Side-chain choices in a minibinder for ribosomal protein uS5 alanine N-acetyltransferase

A site built largely from loops poses a mixed chemical problem. Nonpolar side chains lie beside charges and exposed backbone, and a binder must cover the former without depriving the latter of hydrogen-bond partners. The target here, [ribosomal protein uS5]-alanine N-acetyltransferase from Pseudomonadota, presented such a surface to two helices of a 72-residue minibinder.

Target sequence: MSEPVRMRTPRLLIRLLDSEEAELLLRYRLDNRDHLRPWEPLRNTTHYTLEGCRQTIEAGLEASRSDRGFPFVMLTPDASEVVGTFTFANVVRGVFQACHLGYGIGRRHEGQGLMFEALDAAVRYAFGPLDFHRVMANYMPRNDRSGRLLERLGFEKEGYAKRYLKIDGLWEDHVLTAKIRSQG

Starting binder: MTLKQLWEIWWKIFGAIMPLNYILRNHVADITKKQTKQINRALDVLQKLQLEVSVMIEEEARRERARGGGSQ

This is the structural model for those sequences.
Amino acid sequence: MSEPVRMRTPRLLIRLLDSEEAELLLRYRLDNRDHLRPWEPLRNTTHYTLEGCRQTIEAGLEASRSDRGFPFVMLTPDASEVVGTFTFANVVRGVFQACHLGYGIGRRHEGQGLMFEALDAAVRYAFGPLDFHRVMANYMPRNDRSGRLLERLGFEKEGYAKRYLKIDGLWEDHVLTAKIRSQG
Amino acid sequence: MTLKQLWEIWWKIFGAIMPLNYILRNHVADITKKQTKQINRALDVLQKLQLEVSVMIEEEARRERARGGGSQ
Repeated sequence: MSEPVRMRTPRLLIRLLDSEEAELLLRYRLDNRDHLRPWEPLRNTTHYTLEGCRQTIEAGLEASRSDRGFPFVMLTPDASEVVGTFTFANVVRGVFQACHLGYGIGRRHEGQGLMFEALDAAVRYAFGPLDFHRVMANYMPRNDRSGRLLERLGFEKEGYAKRYLKIDGLWEDHVLTAKIRSQG
Repeated sequence: MTLKQLWEIWWKIFGAIMPLNYILRNHVADITKKQTKQINRALDVLQKLQLEVSVMIEEEARRERARGGGSQ
């Protein structure tokens, strides 16, 4: 049984995958391996196996049930293809009431406004049903596309972290941004 | 405890939580199902502890505002 649709946009269904849908995730990961590699931490070969994808999905479902993270996928309207992903990670409630946002989109779906469409809905979901005060998103300075996207979404620069994460084998600087919930 | 001390503790707990979450996001396929369950149980405990410290922070912040703002 599919996980419930959490967000719907004109071109996307957005929800968690269930463990029976590992092939959808595997296809996305295999099709976009080289495209995403410069922007991600290095992946072991287990990341690109059906069982590895199943384990990823099961960990995501547990994270969601435990309010620790929400690894959403962006699906075509017929739910036949993963277009991209976004994750609310490092969920911390109470005095922080915040999460981190990471995202990626498949190569053939770039340049069509789909990530903006998805993340616009995601931010509303984060501040509405998920009740966050703050959503943080970090990007490498040379990733101009992400910088412009986050600015368009209303994220504001809060800092700069030197050699913040090891991406594709190298320690990379990141621009630190956040969007804070509007006062009601 | 002071508000500063409570925030220091809070950040230390957060620093323990983040690496465990990272493992589940990026390496769950690289560890055993038993290890995954152990990490999830550790996260459950740490998450509860951090919420408890968050309550202490809110309470101490209210006390400090009352002491600092009580002369209004």

Every structure and binding outcome below was computed, and none came from an experiment. Each mutant was made from, and compared with, the best design up to that point, called the incumbent.

(1) The p.Leu43Val mutant was a large regression in predicted binding, and the starting design remained the incumbent. Leu43, on the binder's second helix, had packed against target Arg68. Valine is shorter and less suited to a helix, so it may have failed to support that arginine, although the mutant could not be placed reliably enough to tell.

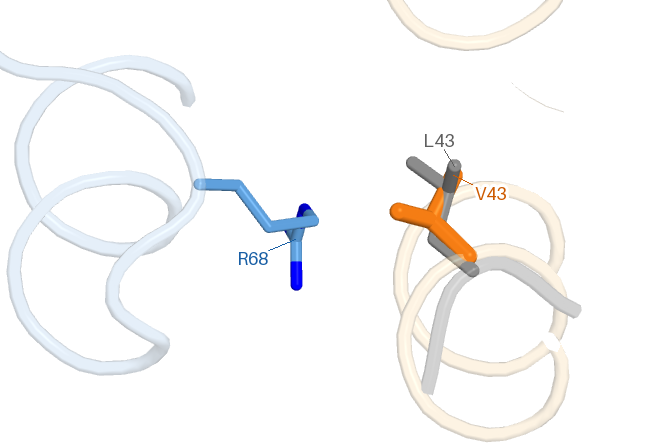
The p.Leu43Val edit beside target Arg68, with the old side chain gray, the new one orange and the target's residue blue. Here and below, any dashes link polar atoms that lie close in one sampled model; only those that persist from model to model count as bonds in the text.

(2) Set against p.Asn40Trp, the incumbent was expected to be the better binder, and it was kept. Asn40, also on the second helix, had hydrogen-bonded to target Arg68. Tryptophan has no side-chain oxygen to accept such a bond and needs much more room. Either could have mattered, but the mutant's binding arrangement was uncertain.

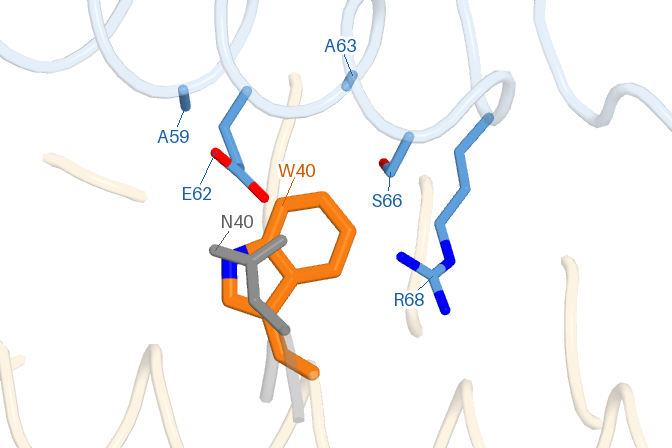
The p.Asn40Trp edit with target Ala59, Glu62, Ala63, Ser66 and Arg68.

(3) The p.Val28Ser mutant was predicted to bind far less avidly and was discarded. Val28, on the first helix, had rested against Gln55, Thr56 and Ala59 of a target helix. No dependable complex emerged, but a small, polar serine would presumably cover that patch poorly.

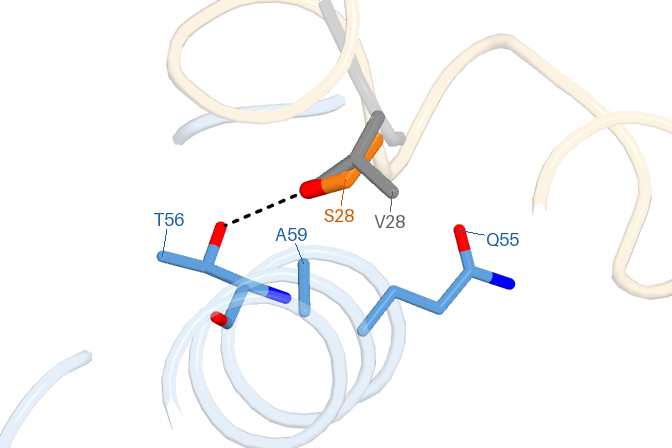
The p.Val28Ser edit with target Gln55, Thr56 and Ala59.

(4) With p.Ala29Leu + p.Asp30Arg in place, modelled binding was far worse, and neither edit was kept. On the first helix, Ala29 had fitted against target Thr46 and Gly52, while Asp30 had hydrogen-bonded to target Asn44 and Thr46. Crowding by leucine and loss of the carboxylate were both plausible causes. The edits came together and left the binder's placement in doubt, so their effects could not be separated.

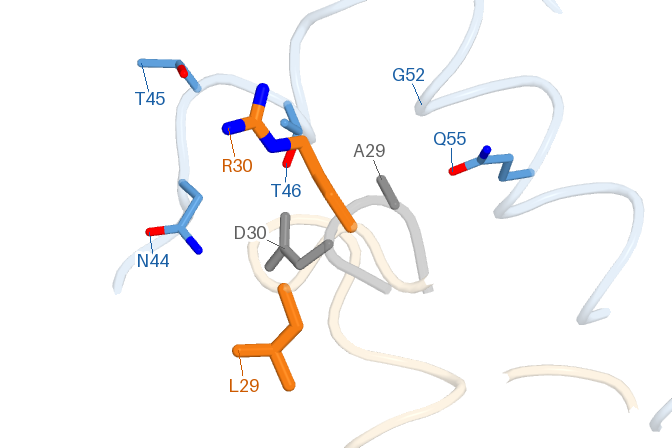
The p.Ala29Leu + p.Asp30Arg mutant laid onto the earlier design's pose, with target Asn44, Thr45, Thr46, Gly52 and Gln55.

(5) With p.Trp10Phe, the binder was predicted to hold the target far more firmly, and this mutant became the incumbent. Phenylalanine on the first helix met the same target loop residues as tryptophan had: Val92, Val95 and Phe96. Elsewhere, binder Phe14 gained contact with target Asn90, and binder Ser54 formed a hydrogen bond to the backbone of target Val95. The smaller side chain may have let both helices settle better against this nonpolar loop.

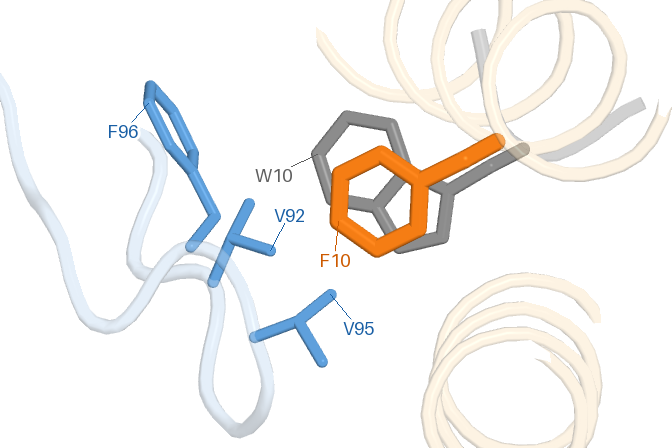
The p.Trp10Phe edit with target Val92, Val95 and Phe96.

(6) When p.Phe14Gln + p.Asp44Thr was tried, computed binding dropped steeply, and the incumbent stayed. Gln14 on the first helix kept contact with target Val92 but not Asn90. On the second helix, Thr44 only grazed target Arg68, with which aspartate had formed a salt bridge. Binder Arg25, Asp30 and Gln47 also lost contacts. Removing the charge pair and placing an amide against a valine could each have been costly, but neither was tested alone.

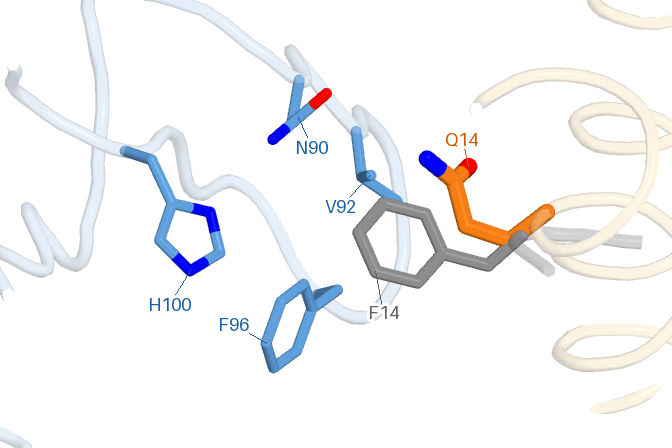
The p.Phe14Gln edit with target Asn90, Val92, Phe96 and His100.

(7) The p.Phe10Val mutant brought essentially no change in predicted binding, so Phe10 was retained. Valine reached only Phe96 of the three target residues that the ring had touched. Meanwhile, binder Phe14 exchanged target Asn90 for Phe96, binder Gln50 hydrogen-bonded to the backbone of target Arg93, and binder Ser54 met target Gly94. These adjustments may have offset the lost packing.

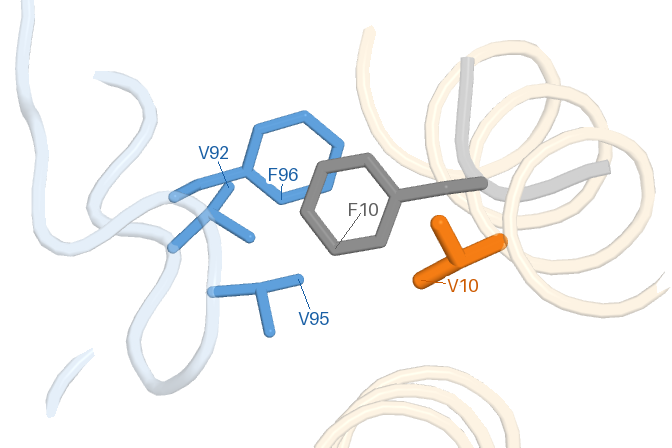
The p.Phe10Val edit with target Val92, Val95 and Phe96.

(8) Set against p.Asn40Ser, the incumbent was expected to be much the better binder, and it stood. The shorter serine scarcely reached target Arg68, and a new contact between binder Phe14 and target Phe96 did not compensate. Both a larger and a smaller residue had now fared worse, suggesting that asparagine's reach and hydrogen bond mattered.

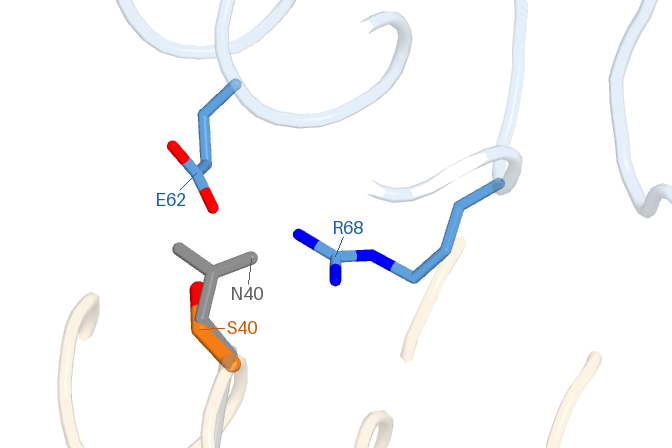
The p.Asn40Ser edit with target Glu62 and Arg68.

(9) The p.Leu24Ile mutant was predicted to bind about as well as the incumbent and was not adopted. Either isomer at this first-helix position merely brushed target Ala59, which probably left little to gain or lose. Binder Phe14 lost its contact with target Asn90 at no evident cost.

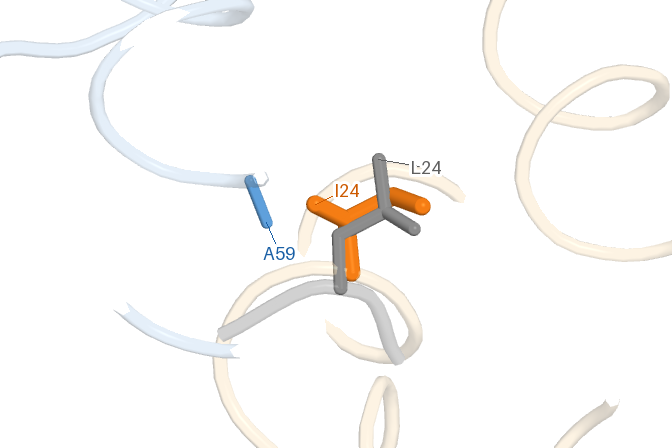
The p.Leu24Ile edit with target Ala59.

(10) With p.Ala29Gly in place, modelled binding was worse, and alanine stayed. Removing the methyl group gave up the packing against target Thr46 and Gly52. The backbone of binder Val28 gained a hydrogen bond to target Asn44, but binder Arg25, Val28 and Asp30 lost their respective contacts with target Ala89, Ala59 and Thr46. Glycine's flexibility may have unsettled this stretch of helix.

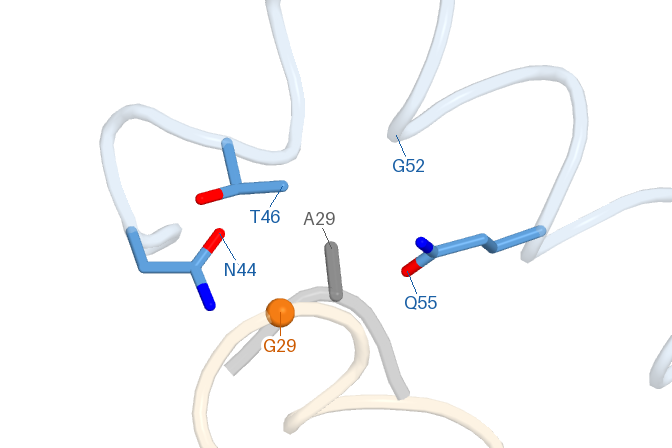
The p.Ala29Gly edit with target Asn44, Thr46, Gly52 and Gln55.

(11) With p.Tyr22Ile, the binder was predicted to hold the target less firmly, and the edit was dropped. Tyr22 on the first helix had lain against target Pro41, whereas isoleucine found no lasting partner. Binder Val28 also lost contact with target Thr56. Aromatic rings pack well on proline, and isoleucine probably lacked the necessary reach and flat face.

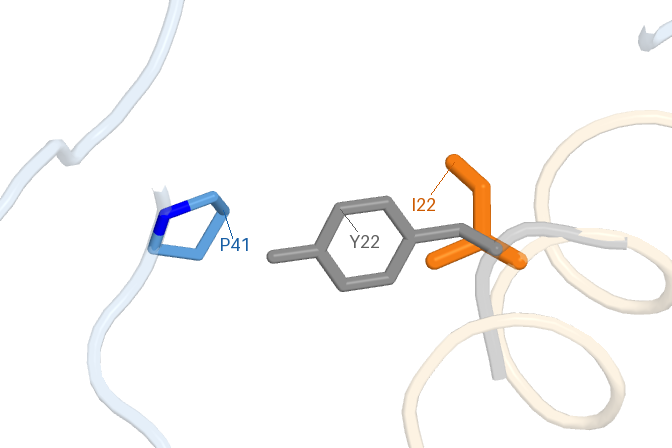
The p.Tyr22Ile edit with target Pro41.

(12) When p.Phe14Val was tried, computed binding rose, giving a new incumbent that carried Phe10 and Val14. Valine kept contact with target Val92 and gave up Asn90, while binder Gln50 gained a hydrogen bond to the backbone of target Arg93. A compact nonpolar group may have sufficed here while allowing the target loop to meet the second helix more favorably.

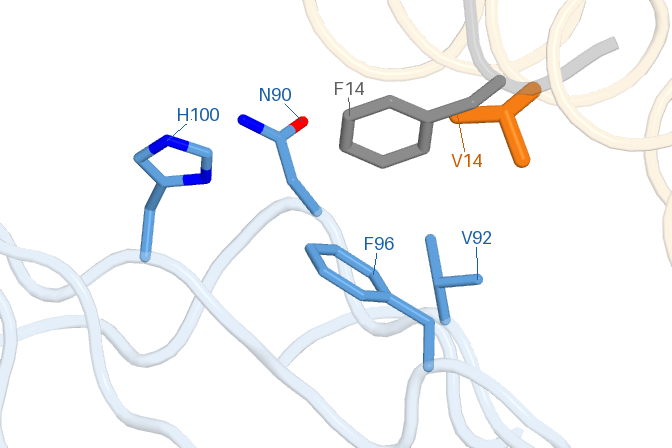
The p.Phe14Val edit with target Asn90, Val92, Phe96 and His100.

(13) The p.Asp30Ala mutant was a regression in predicted binding and was set aside. Alanine still touched target Asn44 but could not reproduce aspartate's hydrogen bonds to Asn44 and Thr46. The backbone of binder Ala29 bonded to target Thr46 instead, perhaps a partial substitute, and binder Asp44 came near the like charge of target Glu62.

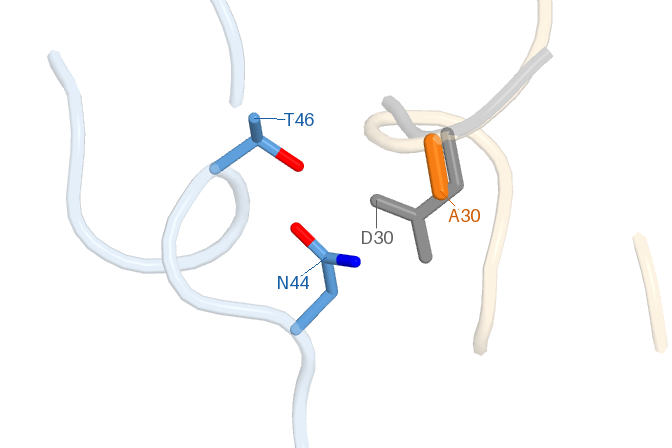
The p.Asp30Ala edit with target Asn44 and Thr46.

(14) Set against p.Asp30Ile, the incumbent was expected to bind far better, so aspartate remained. Isoleucine lost both hydrogen bonds and hardly met target Asn44. Farther away, binder Gln47 lost its bond to the backbone of target Asp67, and binder Gln50 its packing against target Val92. A branched hydrocarbon apparently suited this polar loop even less than alanine did.

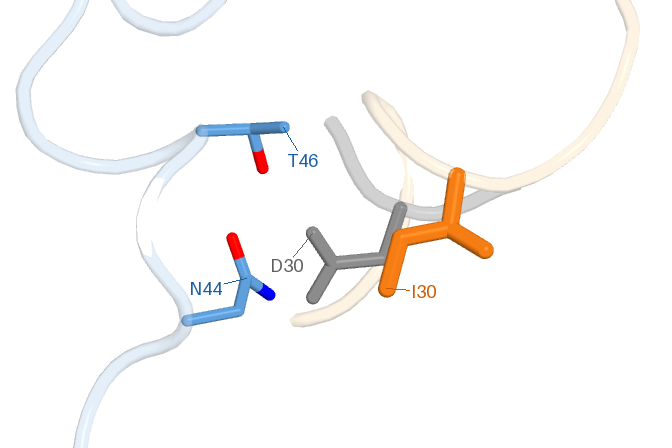
The p.Asp30Ile edit with target Asn44 and Thr46.

(15) The p.Ile17Met + p.Glu58Leu mutant was predicted to bind more avidly and became the incumbent. On the first helix, Ile17 had made no consistent contact, and methionine only skimmed target Arg68. On the second, Leu58 packed against target Val95 as glutamate had. Binder Asp44 also drew near the negative charge of target Glu62. Leucine was plausibly the better partner for a valine, but the contacts did not clearly explain the gain, and neither edit could be credited alone.

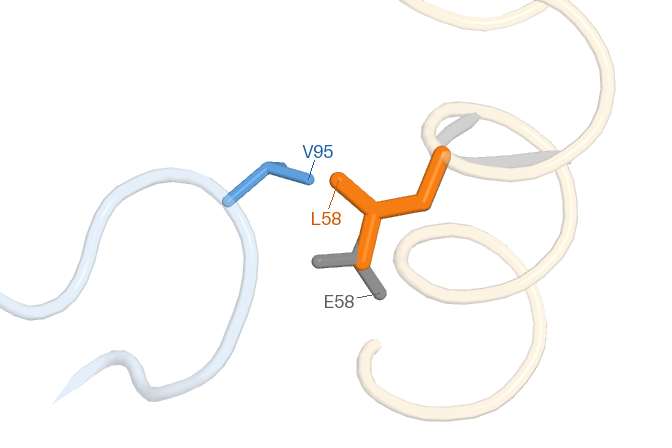
The p.Glu58Leu edit with target Val95.

The best design overall carried p.Trp10Phe + p.Phe14Val + p.Ile17Met + p.Glu58Leu. It was predicted to bind far better than the start, through a confidently modelled interface.

Final binder: MTLKQLWEIFWKIVGAMMPLNYILRNHVADITKKQTKQINRALDVLQKLQLEVSVMILEEARRERARGGGSQ

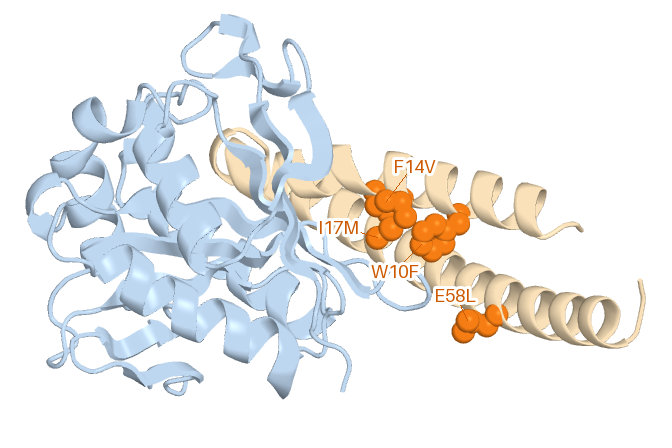
The whole final complex, with the target pale blue, the binder pale orange and the side chains that differ from the start as orange spheres.

The predictions favored nonpolar cover of moderate size over the target loop bearing Val92, Val95 and Phe96. Phenylalanine or valine was preferable to tryptophan at binder position 10, and valine to phenylalanine at 14. Binder Trp7, Trp11, Ile57 and Leu58 added to this cover, although Leu58 was favored only in company with Met17. Around target Arg68, the predictions favored keeping binder Asn40 for hydrogen bonding and Leu43 for packing, with less direct support for the Asp44 salt bridge.

Along the rest of the first helix, they favored an aromatic Tyr22, a nonpolar Val28, a small Ala29 and a hydrogen-bonding Asp30. The changes to avoid were those that shortened a side chain already meeting its partner at 22, 28, 29 or 43, and those that removed the hydrogen-bond acceptors at 30 or 40, whether the replacement was larger or smaller.